Substitutions in a minibinder against a Catenulispora acyl-CoA thioesterase domain-containing protein

The target is an acyl-CoA thioesterase domain-containing protein from Catenulispora, possibly a single domain of it.

Target sequence: MSEPFYRRVGDTAFEPTQATESPWDQSLQHGGPPSALLLGEIEKVTAGHGRIASAQIDFLGVIPRKTGTVEVRTLRPGRRVRLDAATLTIDGKVAAEARCWTIATNPGAEKQVEHRTVALPAIPDAAPDLSLIH

Starting binder sequence: SSFRELMRELLEKLLRRLEELEEKGETEEENIREAIREFFEDIKRLKEENNFSEEEEEAIDRVMARFNVELPPNLEIEAVKDFVRQLLPDF

The two are predicted to dock like this:
Amino acid sequence: MSEPFYRRVGDTAFEPTQATESPWDQSLQHGGPPSALLLGEIEKVTAGHGRIASAQIDFLGVIPRKTGTVEVRTLRPGRRVRLDAATLTIDGKVAAEARCWTIATNPGAEKQVEHRTVALPAIPDAAPDLSLIH
Amino acid sequence: SSFRELMRELLEKLLRRLEELEEKGETEEENIREAIREFFEDIKRLKEENNFSEEEEEAIDRVMARFNVELPPNLEIEAVKDFVRQLLPDF
């Protein structure tokens, strides 16, 4: 069984394991683990509402292999479509941010949208690399 | 001007090293990986030897982050050279 990327060490605090190590610099994380962490924390907030329809992850700088905190906030509330963000902060500096559009997974609600010709909010212009979400 | 020139010099040094590996037929993944690790060490040294502004430090960190995010696990010499070339116009 492979080692997990993170150990939760507080309500919002996560300690990276060696599995997060960048191939270029062992003091840094590569991009996959932080992406999975941010999206996973968003999904804990949105799972009862729907499924992620699209995601964008911005890496604002290098991500040290140090304990970080993840804060999730709702940017646009909504019953059919919502926008949530998560930020990873290490040493008081935001290192990465994810933004996710979540669409209701209730088949009736989804059919209702289609039958009513309701315009959905725009998907972010930059297509996320969905391989980083999984 | 000094910041941009220094960054360009390090990226060009990495590109020249990759080209040298290719010319000598020494394009094993580990050799490519070592070249990138040396670039990261050069970046660290550059930051230690200069008093870059916060904005310049952030620009350096974004370049390093792109290596951590955008390079595939299978290192192919031409793909890595192309990736480095994509960074040069920024400087």

All structures and binding effects described here come from computation rather than measurement.

What happens when the starting binder receives K44Q and F67L? The variant scores below it, so the start remains the working design. In the binder's second helix, K44 forms a salt bridge with target D25, and in the third, F67 makes a backbone hydrogen bond with target W24. The variant has no reliable modelled pose. Glutamine lacks the charge for a salt bridge, and leucine might support the backbone differently, but this trial cannot separate the two effects.

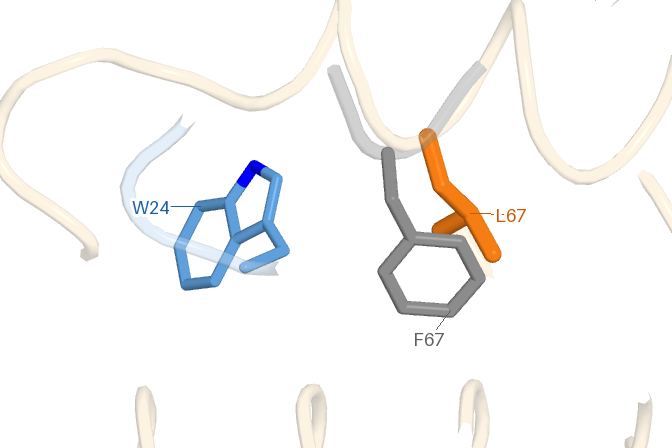
F67L is shown near target W24, with the old side chain in gray, the new one in orange and the target in blue. Dashes in these pictures mark polar contacts in a single prediction; the discussion ignores those that don't recur across predictions.

How do D61E and P73Q compare with the start? They bring a predicted gain, and both enter the working design. In the third helix, D61 only grazes target G61 and V62, whereas the longer E61 packs against V62 and forms a salt bridge with target K93. Loop residue P73 has no lasting target contact, while Q73 brushes target H30. The pose also shifts. Glutamate's extra reach is a plausible contributor, though the credit belongs to the pair.

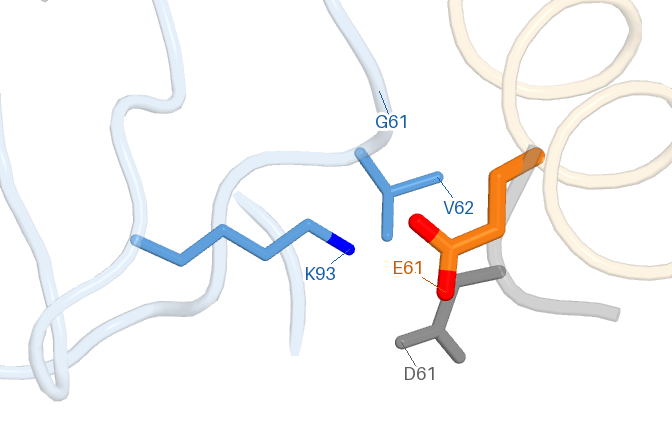
D61E is shown with target G61, V62 and K93.

What follows from R37H together with R66P? The result is inferior by the score and is set aside. Binder R37, in the second helix, hydrogen-bonds to the backbone of target P23 and rests against target W24. In a shifted pose, H37 gives up those contacts and bonds to the W24 backbone instead. Position 66 has no stable target contact before or after, but proline tends to disrupt helices and could distort the third one. Either substitution may be responsible.

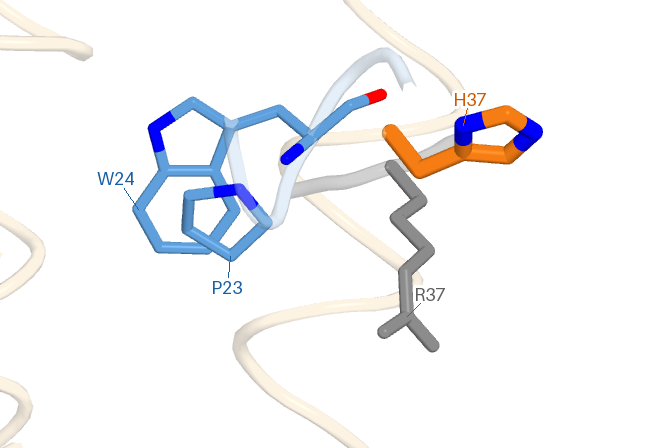
R37H is shown with target P23 and W24.

Where does the third-helix pair M64L and A65V leave the design? It scores about level with the working design and is not kept. M64 lightly touches target L28 and V62, while L64 packs against V62. A65 lies against target G61, and the bulkier V65 also reaches F59 and V62. As the pose moves, binder E61 trades its packing on V62 for a hydrogen bond to that residue's backbone. The added nonpolar contact yields no clear predicted benefit.

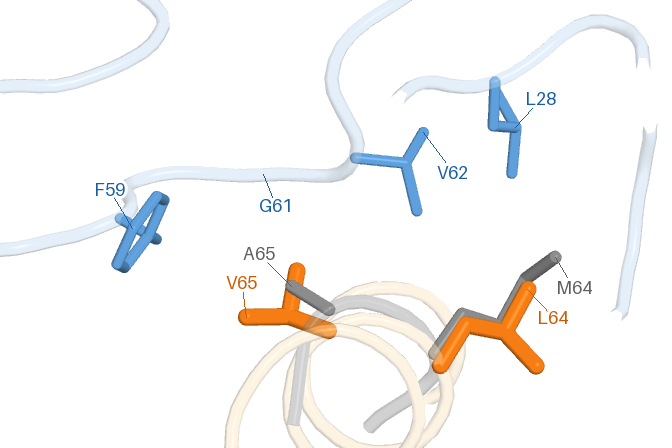
A65V and M64L are shown with target L28, F59, G61 and V62.

What is the effect of R62Y with D90W? The pair causes a large predicted loss and is dropped. Binder R62, in the third helix, makes only glancing contact with target L60, and D90, in the fourth, has no steady partner on the target. The variant cannot be placed with confidence. The old contacts do not explain so large an effect, although replacing charged residues with bulky aromatic ones might disturb the binder itself.

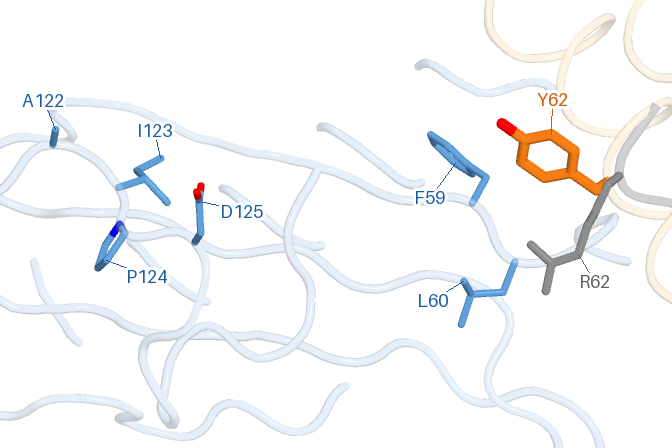
R62Y is shown with target F59, L60 and A122 through D125.

How does F40L fare on its own? It scores far below the working design, and F40 stays. This second-helix phenylalanine packs against target W24 and D25, and with leucine no dependable pose emerges. Leucine is also hydrophobic, but it is smaller and has no flat ring. The size and aromatic shape of F40 therefore seem to matter beyond simple greasiness.

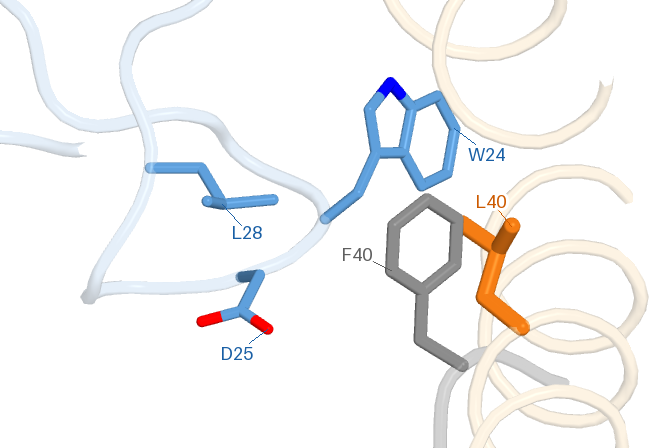
F40L is shown with target W24, D25 and L28.

What does A65V do without M64L? The score is essentially unchanged, so the working design keeps its alanine. Valine extends this position's packing from target G61 to V62 as well. Nearby, binder E61 picks up packing on G61 and a hydrogen bond to the V62 backbone. There is evidently room for a small branched side chain, but filling it is not enough for a predicted gain.

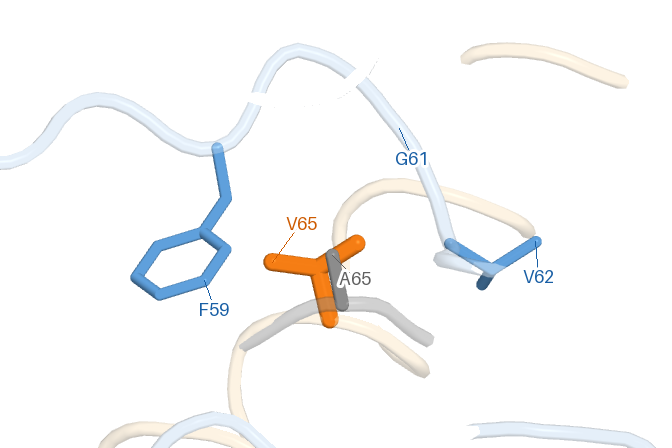
A65V is shown with target F59, G61 and V62.

What comes of combining R33Q and E61D? The variant roughly ties with the working design and is not adopted. R33, in the second helix, packs on target W24, which Q33 scarcely reaches. D61 still lies against target V62 but lacks the salt bridge to target K93. The pose shifts, and binder F67 exchanges its backbone hydrogen bond with W24 for packing against it. That rearrangement may compensate, or the lost contacts may simply be dispensable here.

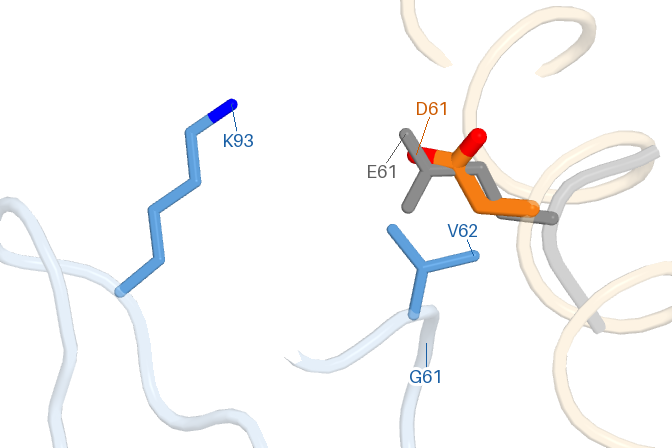
E61D is shown with target G61, V62 and K93.

How does the design respond to F40G? It is far inferior by the score, and the substitution is discarded. Glycine removes the whole side chain that lay against target W24 and D25, and the prediction settles on no trustworthy pose. Glycine can also loosen a helix, but leucine, which suits helices well, fares badly here too. The missing ring is the simpler explanation for both results.

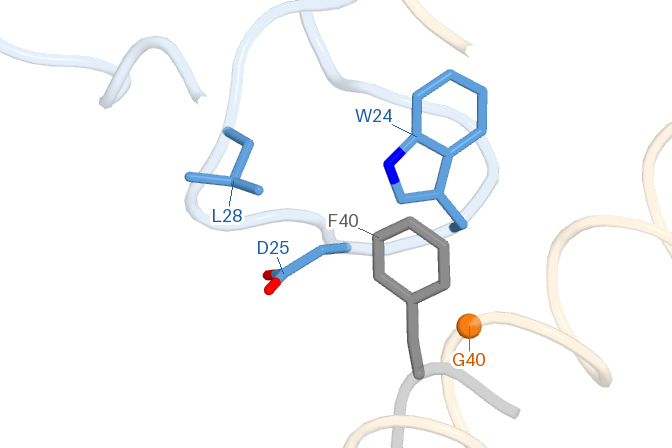
F40G is shown with target W24, D25 and L28.

What happens when E61D is paired with R66V? The outcome is a predicted loss, leaving the working design as it is. D61 again keeps the packing on target V62 and loses the bridge to K93. In an altered pose, V66 meets target V118, where R66 had no regular contact. Because E61D is tolerated alongside R33Q, suspicion falls on R66V or on this particular pairing. Valine's modest fit to helices could play a part.

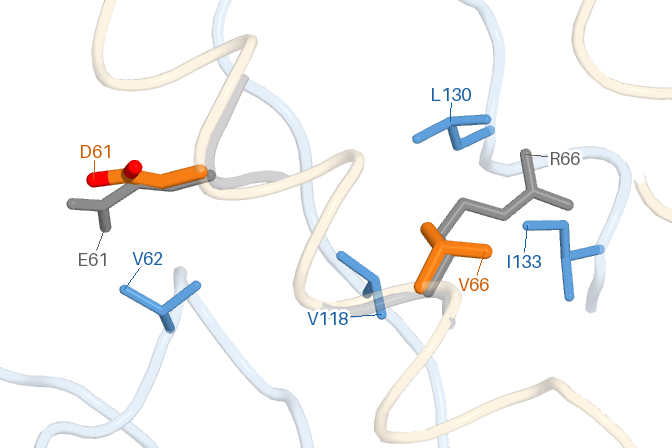
E61D and R66V are shown with target V62, V118, L130 and I133, with the old binder laid onto the new pose.

How do R37Y and N68Q perform together? They score far below the working design, and neither is retained. R37 bonds to the backbone of target P23 and packs on W24. N68, in the third helix, hydrogen-bonds to target S22, packs against H30 and makes a backbone-to-backbone hydrogen bond with G31. No convincing pose is found for the variant. Glutamine may carry its amide too far for the N68 site, and a rigid tyrosine may be unable to mimic R37, but their shares are unknown.

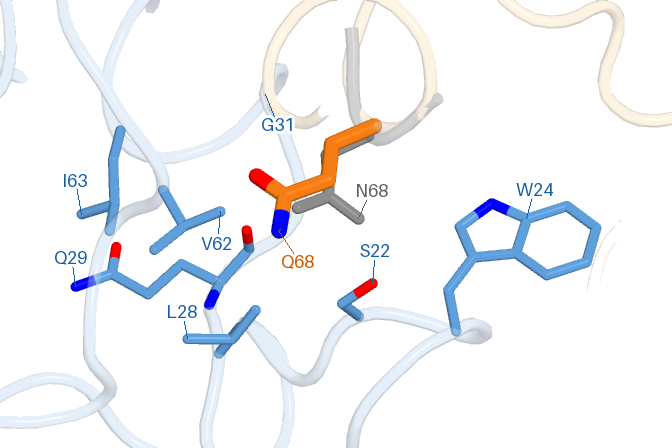
N68Q is shown with target residues including S22, W24, Q29 and G31.

What is the result of E61H with N68V? The predicted loss is large, and the pair is rejected. The variant's position on the target is uncertain, so only the old contacts offer clues. Histidine lacks the negative charge that pairs E61 with target K93, and valine's side chain cannot hydrogen-bond to target S22. Since the K93 bridge has already been lost once without a clear penalty, N68V is a reasonable suspect, though it is not isolated.

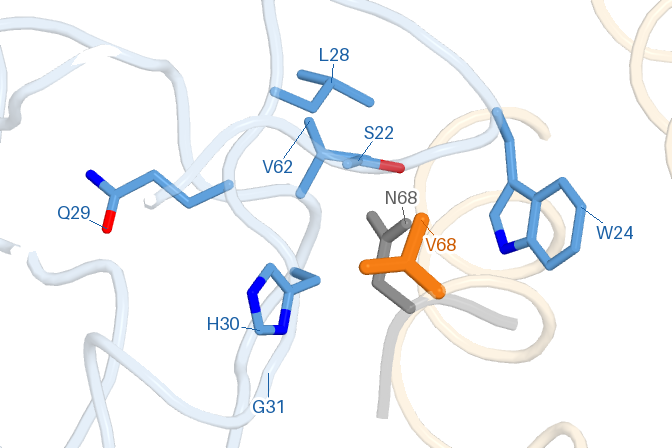
N68V is shown with target residues including S22, W24, H30 and G31.

What does N68T do by itself? It is inferior by the score, so asparagine remains. T68 packs against target W24 in place of the contacts with S22, H30 and G31. The pose shifts, bringing binder M64 onto target V62 and taking binder F40 off target D25. Threonine is polar, but short and branched. Together with the glutamine and valine variants, this suggests that the site needs asparagine's particular length and hydrogen-bonding geometry.

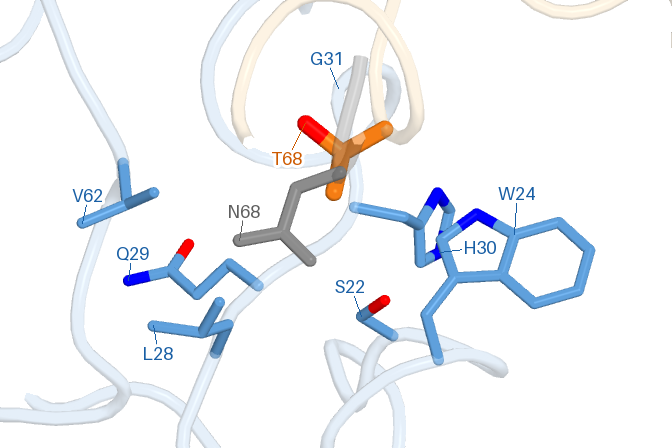
N68T is shown with target residues including S22, W24, H30 and G31.

Where do R66H and V69L land? They fall far below the working design by the score and are not carried forward. Both sit in the third helix, where R66 has no persistent target contact and V69 packs against target F59. The variant yields no credible pose. The longer leucine may crowd F59, but every variant that replaces R66 has also scored lower, always with a second substitution, so the cause stays open.

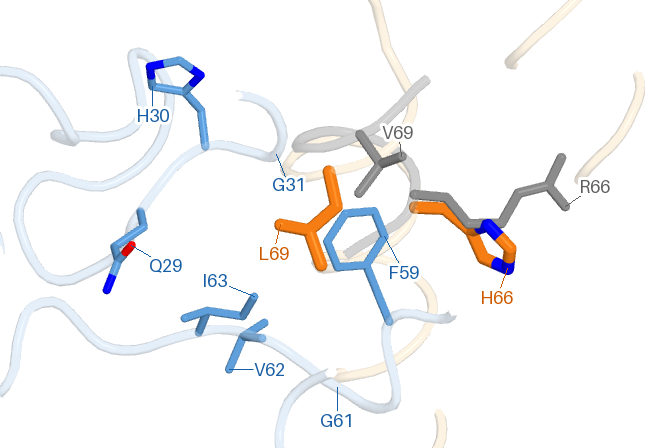
V69L and R66H are shown with target residues including H30, G31, F59 and V62.

What do F40W and L75Y do as a pair? They produce a predicted loss, and the working design stands. W40 preserves the packing on target W24 and D25 and also reaches L28. In the binder's loop, Y75 packs on W24 as L75 did. The contact partners alone do not account for the loss, but the pose moves, perhaps because the larger rings crowd W24. The loss is smaller than with leucine or glycine at position 40, consistent with a preference for an aromatic ring there.

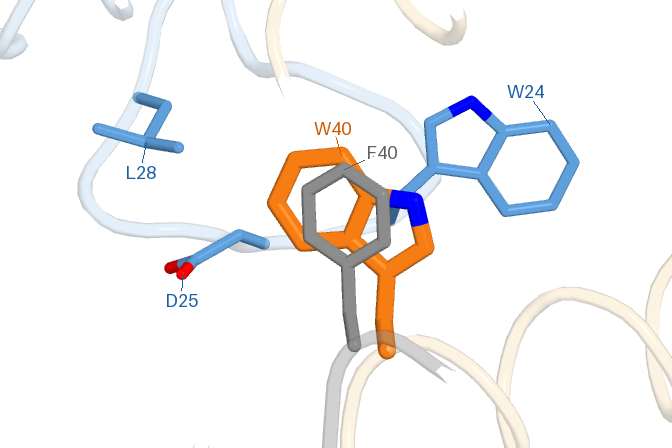
F40W is shown with target W24, D25 and L28.

How does R37Q fare alongside A65V? The combination is superior by the score, and both substitutions join the working design. Q37 retains arginine's hydrogen bond to the target P23 backbone and its packing on W24, so these contacts need no positive charge. V65 packs against target F59, G61 and V62, and binder M64 settles onto V62. Since A65V alone makes no clear difference, the gain probably depends on R37Q, by itself or with the valine. A flexible polar side chain may suit position 37 better than the rings of histidine and tyrosine.

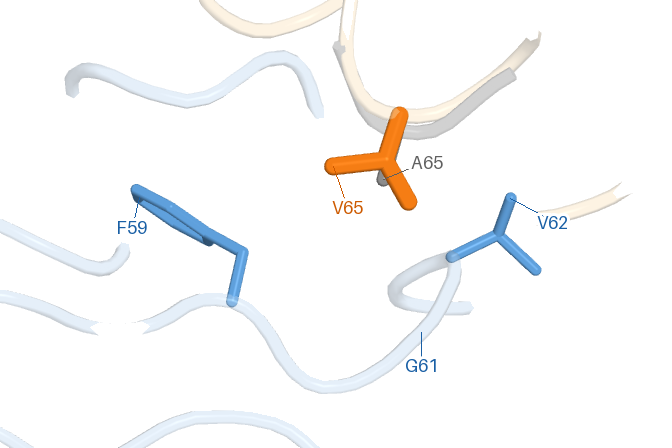
A65V is shown with target F59, G61 and V62.

What does L75P do to this working design? It gives a large predicted gain and is kept. P75 packs on target W24 just as leucine did, and the new contacts arise elsewhere: binder R33 packs on target P23, and binder Q73 on P23 and H30. Proline restricts the backbone, so it may hold the loop in a shape that seats Q73 against the target. Compact proline may also fit beside W24 more easily than the tyrosine tried earlier.

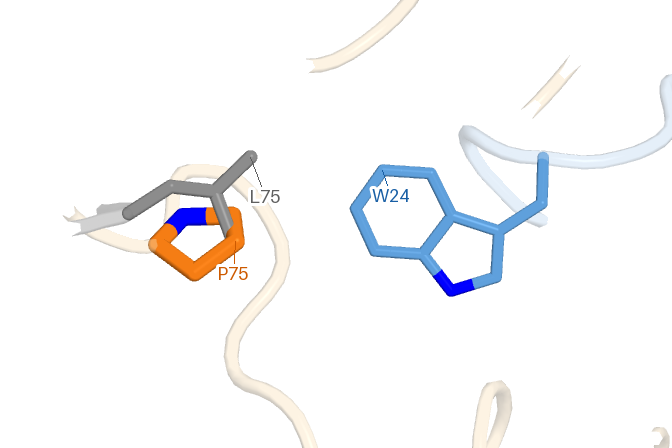
L75P is shown with target W24.

The best design overall carries R37Q, D61E, A65V, P73Q and L75P. It scores far above the start, and its interface is predicted with confidence.

Final binder sequence: SSFRELMRELLEKLLRRLEELEEKGETEEENIREAIQEFFEDIKRLKEENNFSEEEEEAIERVMVRFNVELPQNPEIEAVKDFVRQLLPDF

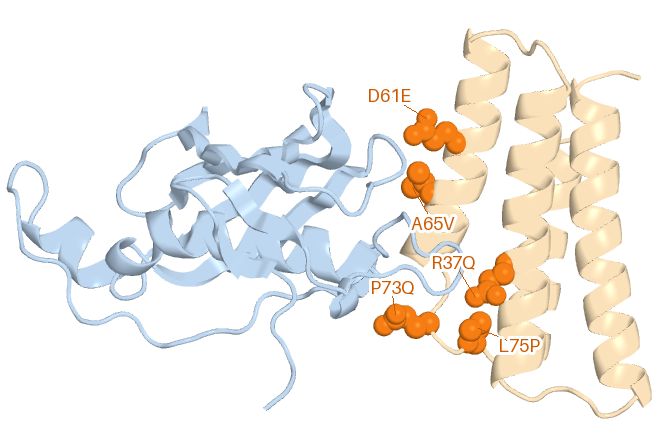
The whole final complex is shown with the target in pale blue, the binder in pale orange and the side chains that differ from the start as orange spheres.

The predictions favor a binder that surrounds target W24, here with R33, I36, Q37, F40, L71 and P75, plus a backbone hydrogen bond from F67. Binder position 40 does best with phenylalanine. Position 68 favors asparagine, which bonds to target S22 and, through its backbone, to G31. Glutamine at 37 supplies a hydrogen bond to the target P23 backbone, and lysine at 44 complements target D25, although neither is tested alone. In the binder's loop, proline at 75 brings the clearest single predicted gain, with Q73 lying against target P23 and H30.

Along target F59, G61 and V62, the predictions favor modest nonpolar side chains, with valine at binder position 69 and valine or alanine at 65. Binder E61 packs there and bonds to the V62 backbone, while its earlier bridge to K93 is absent from the final model. The changes to avoid are shrinking F40 and replacing N68. Less certainly, because they are tried only in pairs, the predictions also disfavor bulkier rings around target W24, a larger residue at binder position 69, and replacements for binder R62, R66 and D90, even though these three make little or no contact with the target.